Engineer: A histidine on one helix of our target, the bacterial Mu-like prophage protein gp16, meets acidic, aliphatic and aromatic side chains of a 91-residue minibinder.

The target is: MGMSLSADRRRALLGLAHKAAIDLGMDEQTRRMAQAAFAGHESLRDFSDEQLVAWCWELKRRGADIGIPAPAPLGGSGFGRPTPAQWATIERLVASLGLSDDGFRSFVKRTTGLDLPRFMTRADASKVITGLERWARSRGVDTRSKTRQAIEALMGDGDV

The starting binder is: MKRRKLTRKEKEDIIEDQGDSAEGLISSLQAFEGGPEDDRIDLAYLMLIRLKKNPKEAEKLSKYLDENMPPEEQKKFIKFLKEKLKERAKR

The two are predicted to dock like this:
Amino acid sequence: MGMSLSADRRRALLGLAHKAAIDLGMDEQTRRMAQAAFAGHESLRDFSDEQLVAWCWELKRRGADIGIPAPAPLGGSGFGRPTPAQWATIERLVASLGLSDDGFRSFVKRTTGLDLPRFMTRADASKVITGLERWARSRGVDTRSKTRQAIEALMGDGDV
Amino acid sequence: MKRRKLTRKEKEDIIEDQGDSAEGLISSLQAFEGGPEDDRIDLAYLMLIRLKKNPKEAEKLSKYLDENMPPEEQKKFIKFLKEKLKERAKR
Repeated sequence: MGMSLSADRRRALLGLAHKAAIDLGMDEQTRRMAQAAFAGHESLRDFSDEQLVAWCWELKRRGADIGIPAPAPLGGSGFGRPTPAQWATIERLVASLGLSDDGFRSFVKRTTGLDLPRFMTRADASKVITGLERWARSRGVDTRSKTRQAIEALMGDGDV
Repeated sequence: MKRRKLTRKEKEDIIEDQGDSAEGLISSLQAFEGGPEDDRIDLAYLMLIRLKKNPKEAEKLSKYLDENMPPEEQKKFIKFLKEKLKERAKR
């Protein structure tokens, strides 16, 4: 009987195991052979949760400079300050909606409970962005960033 | 030396091992945040292609990229995607 991983922690460890192997200088063949020798599978997707944890510790023992983290929410932790990209998006949406500073502050308060926008975390900023996008769409304003437009063009009408 | 570029096969294995979930694919992008910009851009592109048949997961990844990829890297990403579209149009 072993301990299972949360889905979030398994995803994080999969990414770290790949990074660790690359940082140790393993090429793909070396990595696959080492994984097969360690756990009987060439691919990490076939490792059990216990095997994956053990492999991450083995990579650390071999010298990989990795922390074995607790699973983190999307975008790393939700606790850091908003990213530069998040602030840029917020500024663009606020401008598109014509919000005053007081209007934006009121929206942040309604959305996050925070009295001042400077106290937002990354998670707060993500919620604010989602809310501003919904608001703009209800007014018929196209809020798509150039990045979103490029992605949508790539993804449209199947494999053009 | 540790920061060499990823091969195509390495990128494919990273993506395949995570499967079709935006959360898993994003976790791998996060693991490679310190690596070469070209690798992060190429991984993001390949992940979007993998999620093409799964619009809900693709939207999650799209939102992550828009919110977390540095603005100057986003400019390069847009250029990269436009070049990929041009390549497809020629076929």

Analyst: Every structure and binding outcome here is computed, and none is measured. Swapped residues are the binder's; the partners they touch are the target's.

Engineer: Take S21N/A31V/F32M/L85F. Loop residue S21 grazes R11. In helix 2, A31 touches G15, and F32 covers that histidine, H18, plus K19 and I22. In helix 5, L85 meets A153 and L154. Is predicted binding stronger or weaker?

Analyst: Far weaker, with no reliable pose. No swap can be singled out.

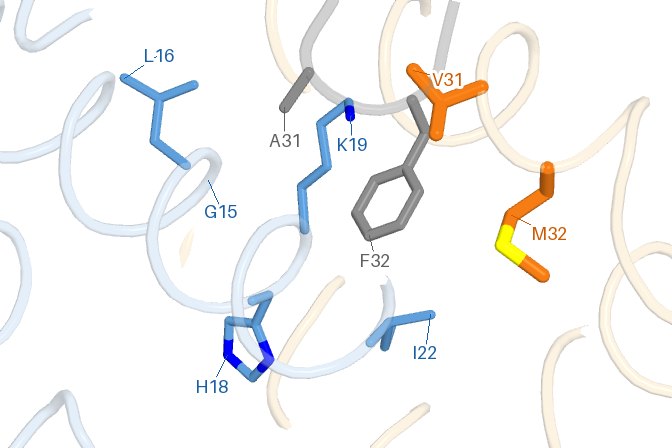
A31V/F32M is overlaid on the earlier pose near G15, H18, K19 and I22, with old side chains gray, new ones orange and target residues blue. Throughout, dashed lines are the polar contacts of just the one model drawn; the text follows the consensus of the predictions, so the two can differ.

Engineer: In helix 1, D17 hydrogen-bonds to H18 and rests against L44 and R45. Would D17E lose grip?

Analyst: Yes, its predicted grip loosens sharply, and placement becomes uncertain. The charge is unchanged, so glutamate's extra length probably doesn't fit.

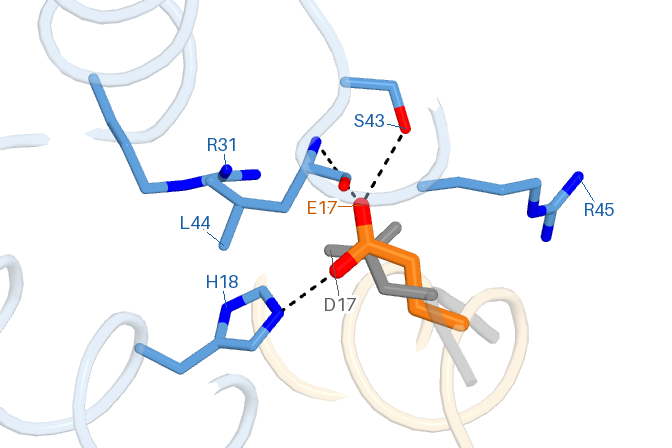
D17E is shown with target H18, L44 and R45.

Engineer: K52, in helix 3, touches M155. How does K52A compare with the best design so far?

Analyst: It is predicted to bind better and carries forward. Alanine still touches M155, so the contacts don't explain the gain.

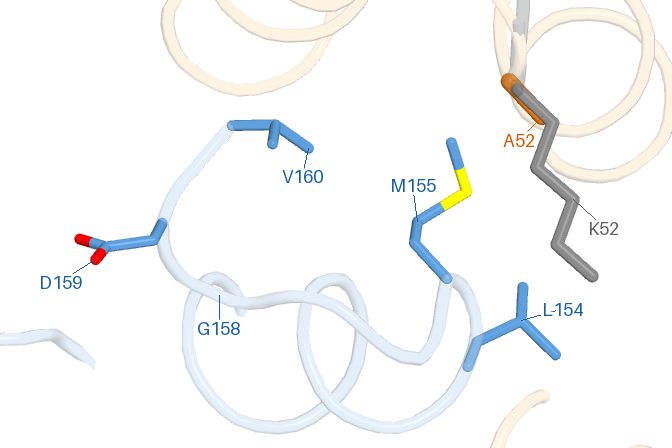
K52A is shown with target L154 and M155.

Engineer: Consider D13N/G35Y/E73M. D13, in helix 1, forms salt bridges with R31 and R32 but sits near acidic E28. Loop residue G35 and helix 5's E73 lack steady partners. Stronger or weaker?

Analyst: Stronger in the prediction, so all three swaps stay. N13 hydrogen-bonds to E28, Y35 lies against I22 and hydrogen-bonds to D23, and M73 stays unengaged. Relieved repulsion, the added ring, or both may outweigh the lost salt bridges.

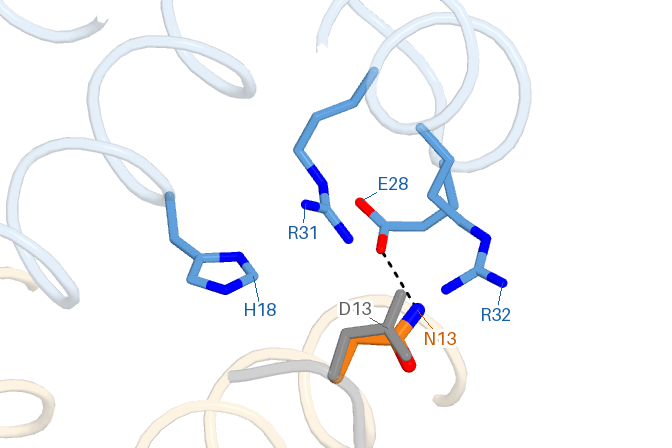
D13N is shown with target E28, R31 and R32.

Engineer: Helix 1's K9 and N13 contact E28, while helix 2's S28 skims G15. Would K9L/N13S/S28M lose grip?

Analyst: Yes, the modelled grip loosens. L9 still touches E28, S13 hydrogen-bonds to E28 and R31, and M28 meets L14 and G15. These contacts leave the decline unexplained.

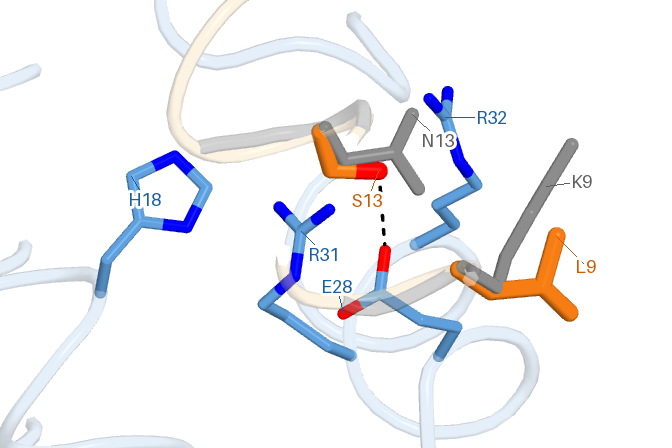
N13S and K9L are shown with target E28 and R31.

Engineer: Loop residue R4 brushes I22 and M26, helix 3's L48 touches I151, and loop residue K53 grazes V160. How does R4M/L48F/K53S compare?

Analyst: Predicted binding is far worse. F48 reaches I151 and M155, but M4 and S53 lack steady partners. Binder R3 loses its salt bridge to target D23, which may contribute.

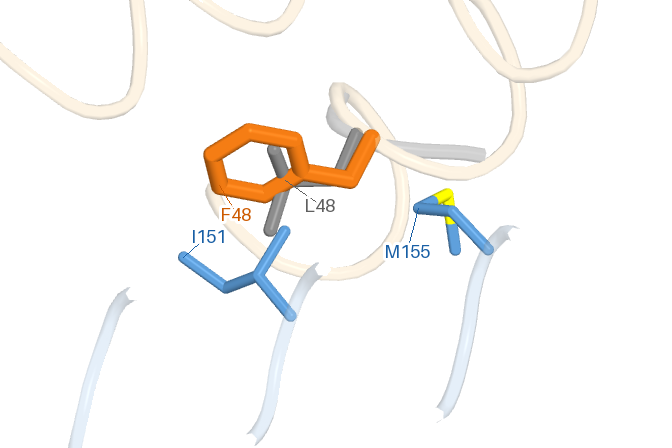
L48F is shown with target I151 and M155.

Engineer: In helix 5, L81 sits against A150 and I151. Is L81W stronger or weaker?

Analyst: Weaker, as computed. W81 meets I151 and L154, while binder Y45 and R88 lose contact with target L154. The bulky ring may displace them in this pose.

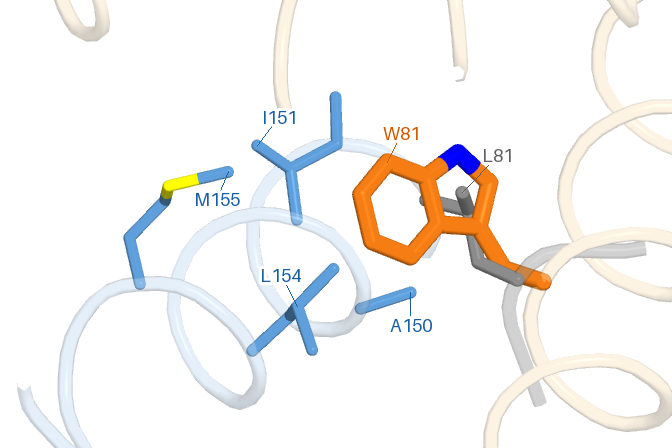
L81W is shown with target A150, I151 and L154.

Engineer: Take A31Q/F32M/L65W/E67S. A31 touches G15 and L16, and F32 covers H18, K19 and I22. In helix 4, L65 grazes I151, and E67 hydrogen-bonds to T83, Q86 and S126. Would this mutant lose grip?

Analyst: Yes, its predicted grip loosens greatly, leaving no dependable pose. Separate patches change together, so the cause is unclear.

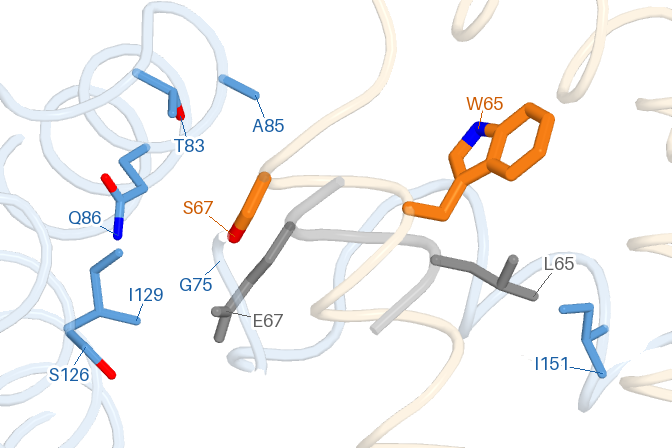
E67S and L65W are shown with target Q86, S126 and I151.

Engineer: Loop residue L6 touches I22, F32 covers its usual patch, and L85 meets A153. How does L6F/F32Y/L85F compare with the best design so far?

Analyst: It is predicted to bind far worse. F6 keeps I22 and F85 adds L154 and D157, but Y32 holds only K19. Binder D17 and Q18 lose hydrogen bonds to the target's backbone. Tyrosine's hydroxyl may pull the ring out of position, though that swap isn't isolated.

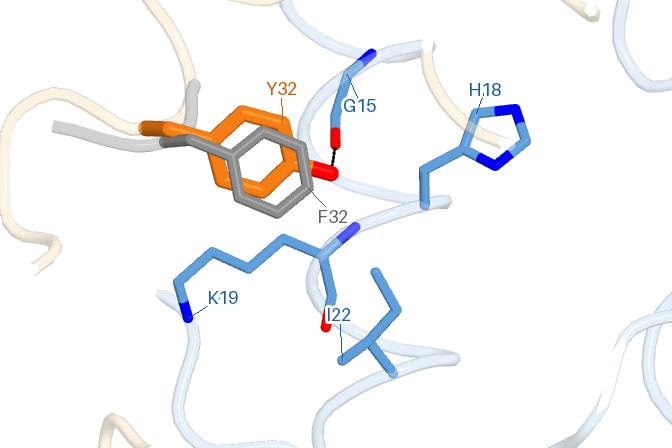
F32Y is shown with target H18, K19 and I22.

Engineer: Y35 lies against I22 and hydrogen-bonds to D23. Is Y35N stronger or weaker?

Analyst: Weaker in the prediction. N35 hydrogen-bonds to K19 instead. A short amide probably cannot replace both a nonpolar ring and a far-reaching hydroxyl.

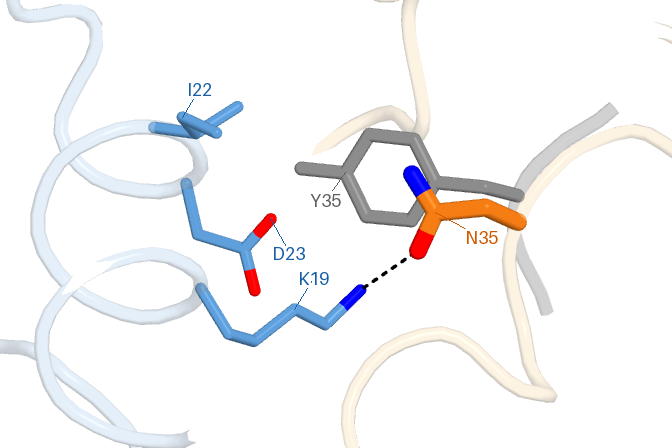
Y35N is shown with target K19, I22 and D23.

Engineer: K9 rests against E28. Would K9Y lose grip?

Analyst: No, its predicted grip stays about the same, and K9 is retained. Y9 also rests against E28, suggesting that positive charge isn't essential here.

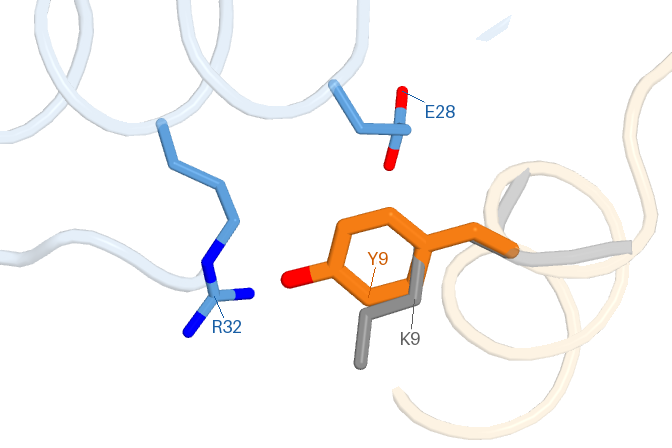
K9Y is shown with target E28 and R32.

Engineer: E67 hydrogen-bonds to T83, Q86 and S126 and touches I129. How does E67L compare?

Analyst: Its computed binding is worse. L67 keeps the backbone bond to T83 and meets T89, but its side chain cannot hydrogen-bond to Q86 or S126, which likely explains the cost.

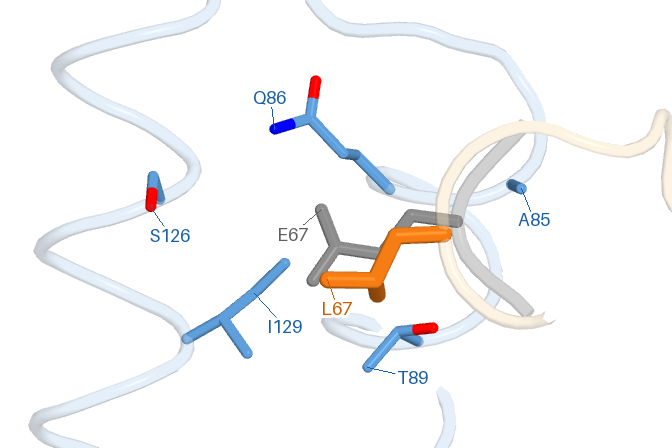
E67L is shown with target Q86, T89 and S126.

Engineer: F32 covers H18, K19 and I22. With F32S alone, is binding stronger or weaker?

Analyst: Far weaker, by prediction. S32 has no steady partner, the pose shifts, and binder R3 and L6 lose target D23 and I22, respectively. The phenyl ring apparently anchors this region.

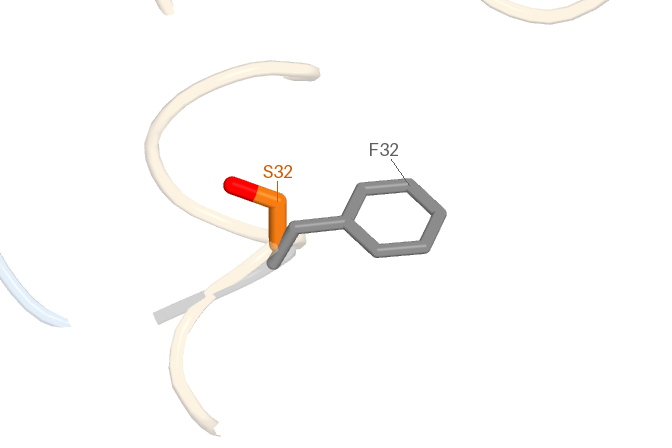
F32S is shown with the old binder overlaid on the new pose and no target residue close enough to draw.

Engineer: L6 touches I22, F32 covers the same patch, helix 3's I49 grazes L154, and helix 5's Q74 hydrogen-bonds to T147. Would L6V/F32L/I49L/Q74I lose grip?

Analyst: Yes, the modelled grip loosens greatly. L32 keeps only K19, while V6, L49 and I74 merely brush I22, V160 and T147, respectively. Hydrophobicity alone may not suffice at position 32, though the other swaps could contribute.

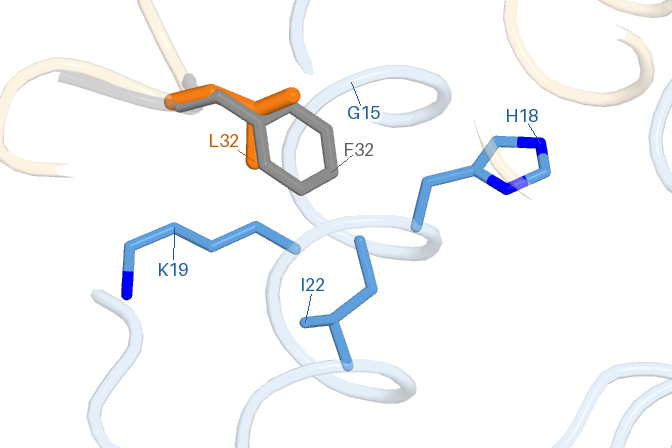
F32L is shown with target H18, K19 and I22.

Engineer: A31 touches G15 and L16, Y35 engages I22 and D23, and A52 now just skims M155 and V160. How does A31H/Y35L/A52F compare?

Analyst: Predicted binding is far worse. H31 adds a hydrogen bond to A12's backbone and F52 meets M155 and G158, but L35 disengages, and binder D17 loses target L44 and its bond to R45's backbone. Crowding at position 31 and the missing tyrosine are both plausible causes.

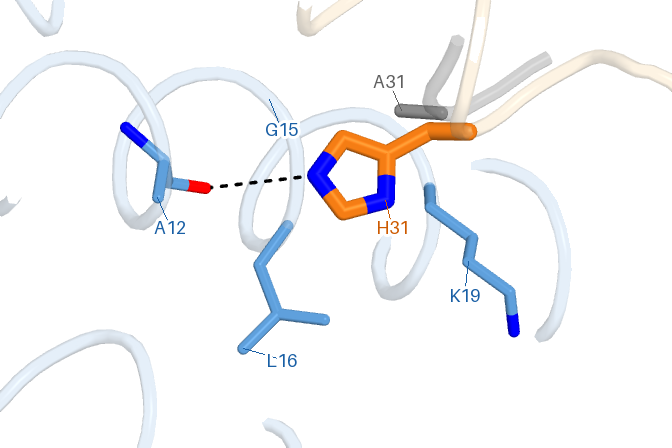
A31H is shown with target A12, G15 and L16.

Engineer: Helix 1's Q18 hydrogen-bonds to R11's backbone and touches L14. Helix 4's D66 bonds to S145 and touches R148, near acidic E133. Helix 5's P71 meets A85. Is Q18G/D66V/P71S stronger or weaker?

Analyst: Far weaker as modelled, with no trustworthy pose. The swaps remove hydrogen-bonding groups, and glycine may destabilize helix 1, but their effects can't be separated.

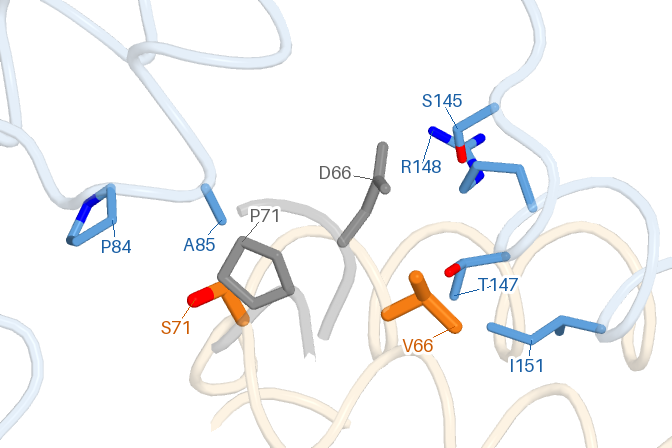
D66V/P71S is overlaid on the earlier pose near target A85, S145 and R148.

Engineer: N13 hydrogen-bonds to E28, I49 grazes L154, D66 engages S145 and R148, and L81 touches A150 and I151. Would N13H/I49E/D66Q/L81W lose grip?

Analyst: No, its predicted grip tightens, and these swaps stay. H13 hydrogen-bonds to E28 and R31 and lies against R32. The pose shifts: E49, Q66 and W81 lack steady partners, and binder Y45 and L48 release target L154 and I151. Histidine can donate and accept hydrogen bonds, which may suit its mixed-charge neighbours, but no swap earns sole credit.

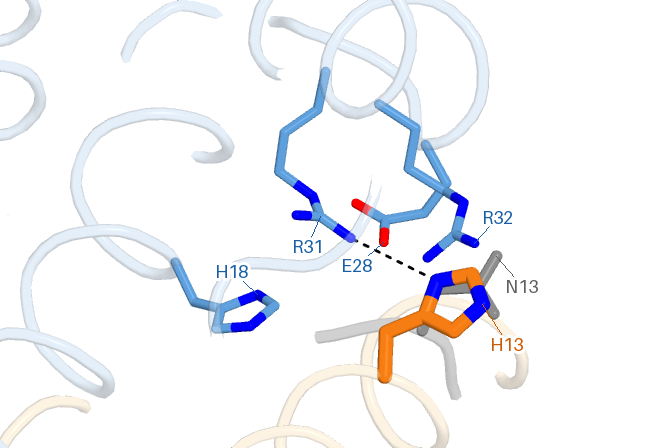
N13H is shown with target E28, R31 and R32.

Engineer: Loop residue R3 pairs with D23 near positive K19, L6 touches I22, helix 1's E16 grazes R45, and F32 covers H18, K19 and I22. How does R3A/L6Q/E16H/F32N compare?

Analyst: It is predicted to bind far worse and can't be placed reliably. Removing a salt bridge and neighbouring nonpolar contacts together probably undoes this patch.

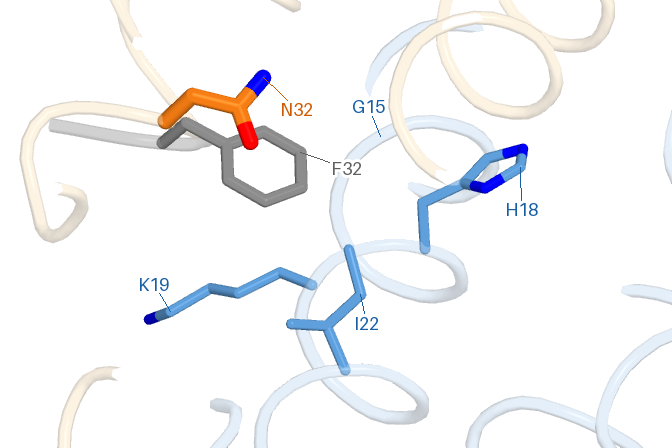
F32N is overlaid on the earlier pose near target H18, K19 and I22.

Engineer: Which design is best overall?

Analyst: The one carrying D13H/G35Y/I49E/K52A/D66Q/E73M/L81W. It has a confidently modelled interface and far better predicted binding than the start.

Its sequence is: MKRRKLTRKEKEHIIEDQGDSAEGLISSLQAFEGYPEDDRIDLAYLMLERLAKNPKEAEKLSKYLQENMPPEMQKKFIKFWKEKLKERAKR

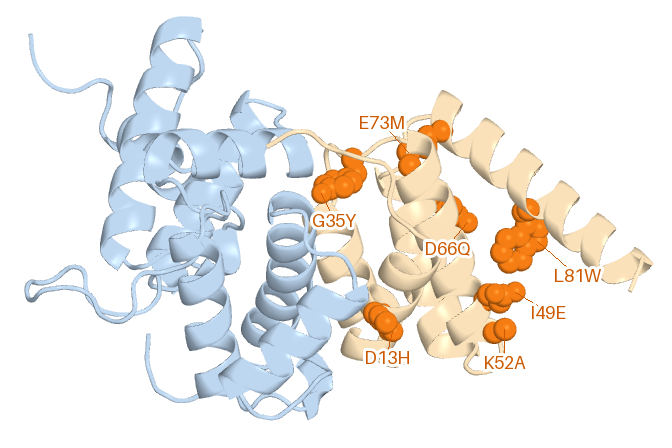
The final complex shows the target in pale blue, the binder in pale orange and side chains that differ from the start as orange spheres.

Engineer: What does this target want from a binder?

Analyst: The predictions favor binder helices 1 and 2 and nearby loops gathered around target H18, while contacts near target I151 and L154 appear dispensable in the final pose.

On the binder, they favor phenylalanine at 32 across H18, K19 and I22, a short aspartate at 17 bonding to H18, and tyrosine at 35 spanning I22 and D23. With less certainty, since these change only alongside other swaps, they favor histidine at 13, a small alanine at 31, glutamine at 18, leucine at 6 and arginine at 3.

They disfavor replacing binder F32, lengthening D17 or giving up Y35's ring and hydroxyl. Added contacts elsewhere don't rescue the mutants that disturb those positions.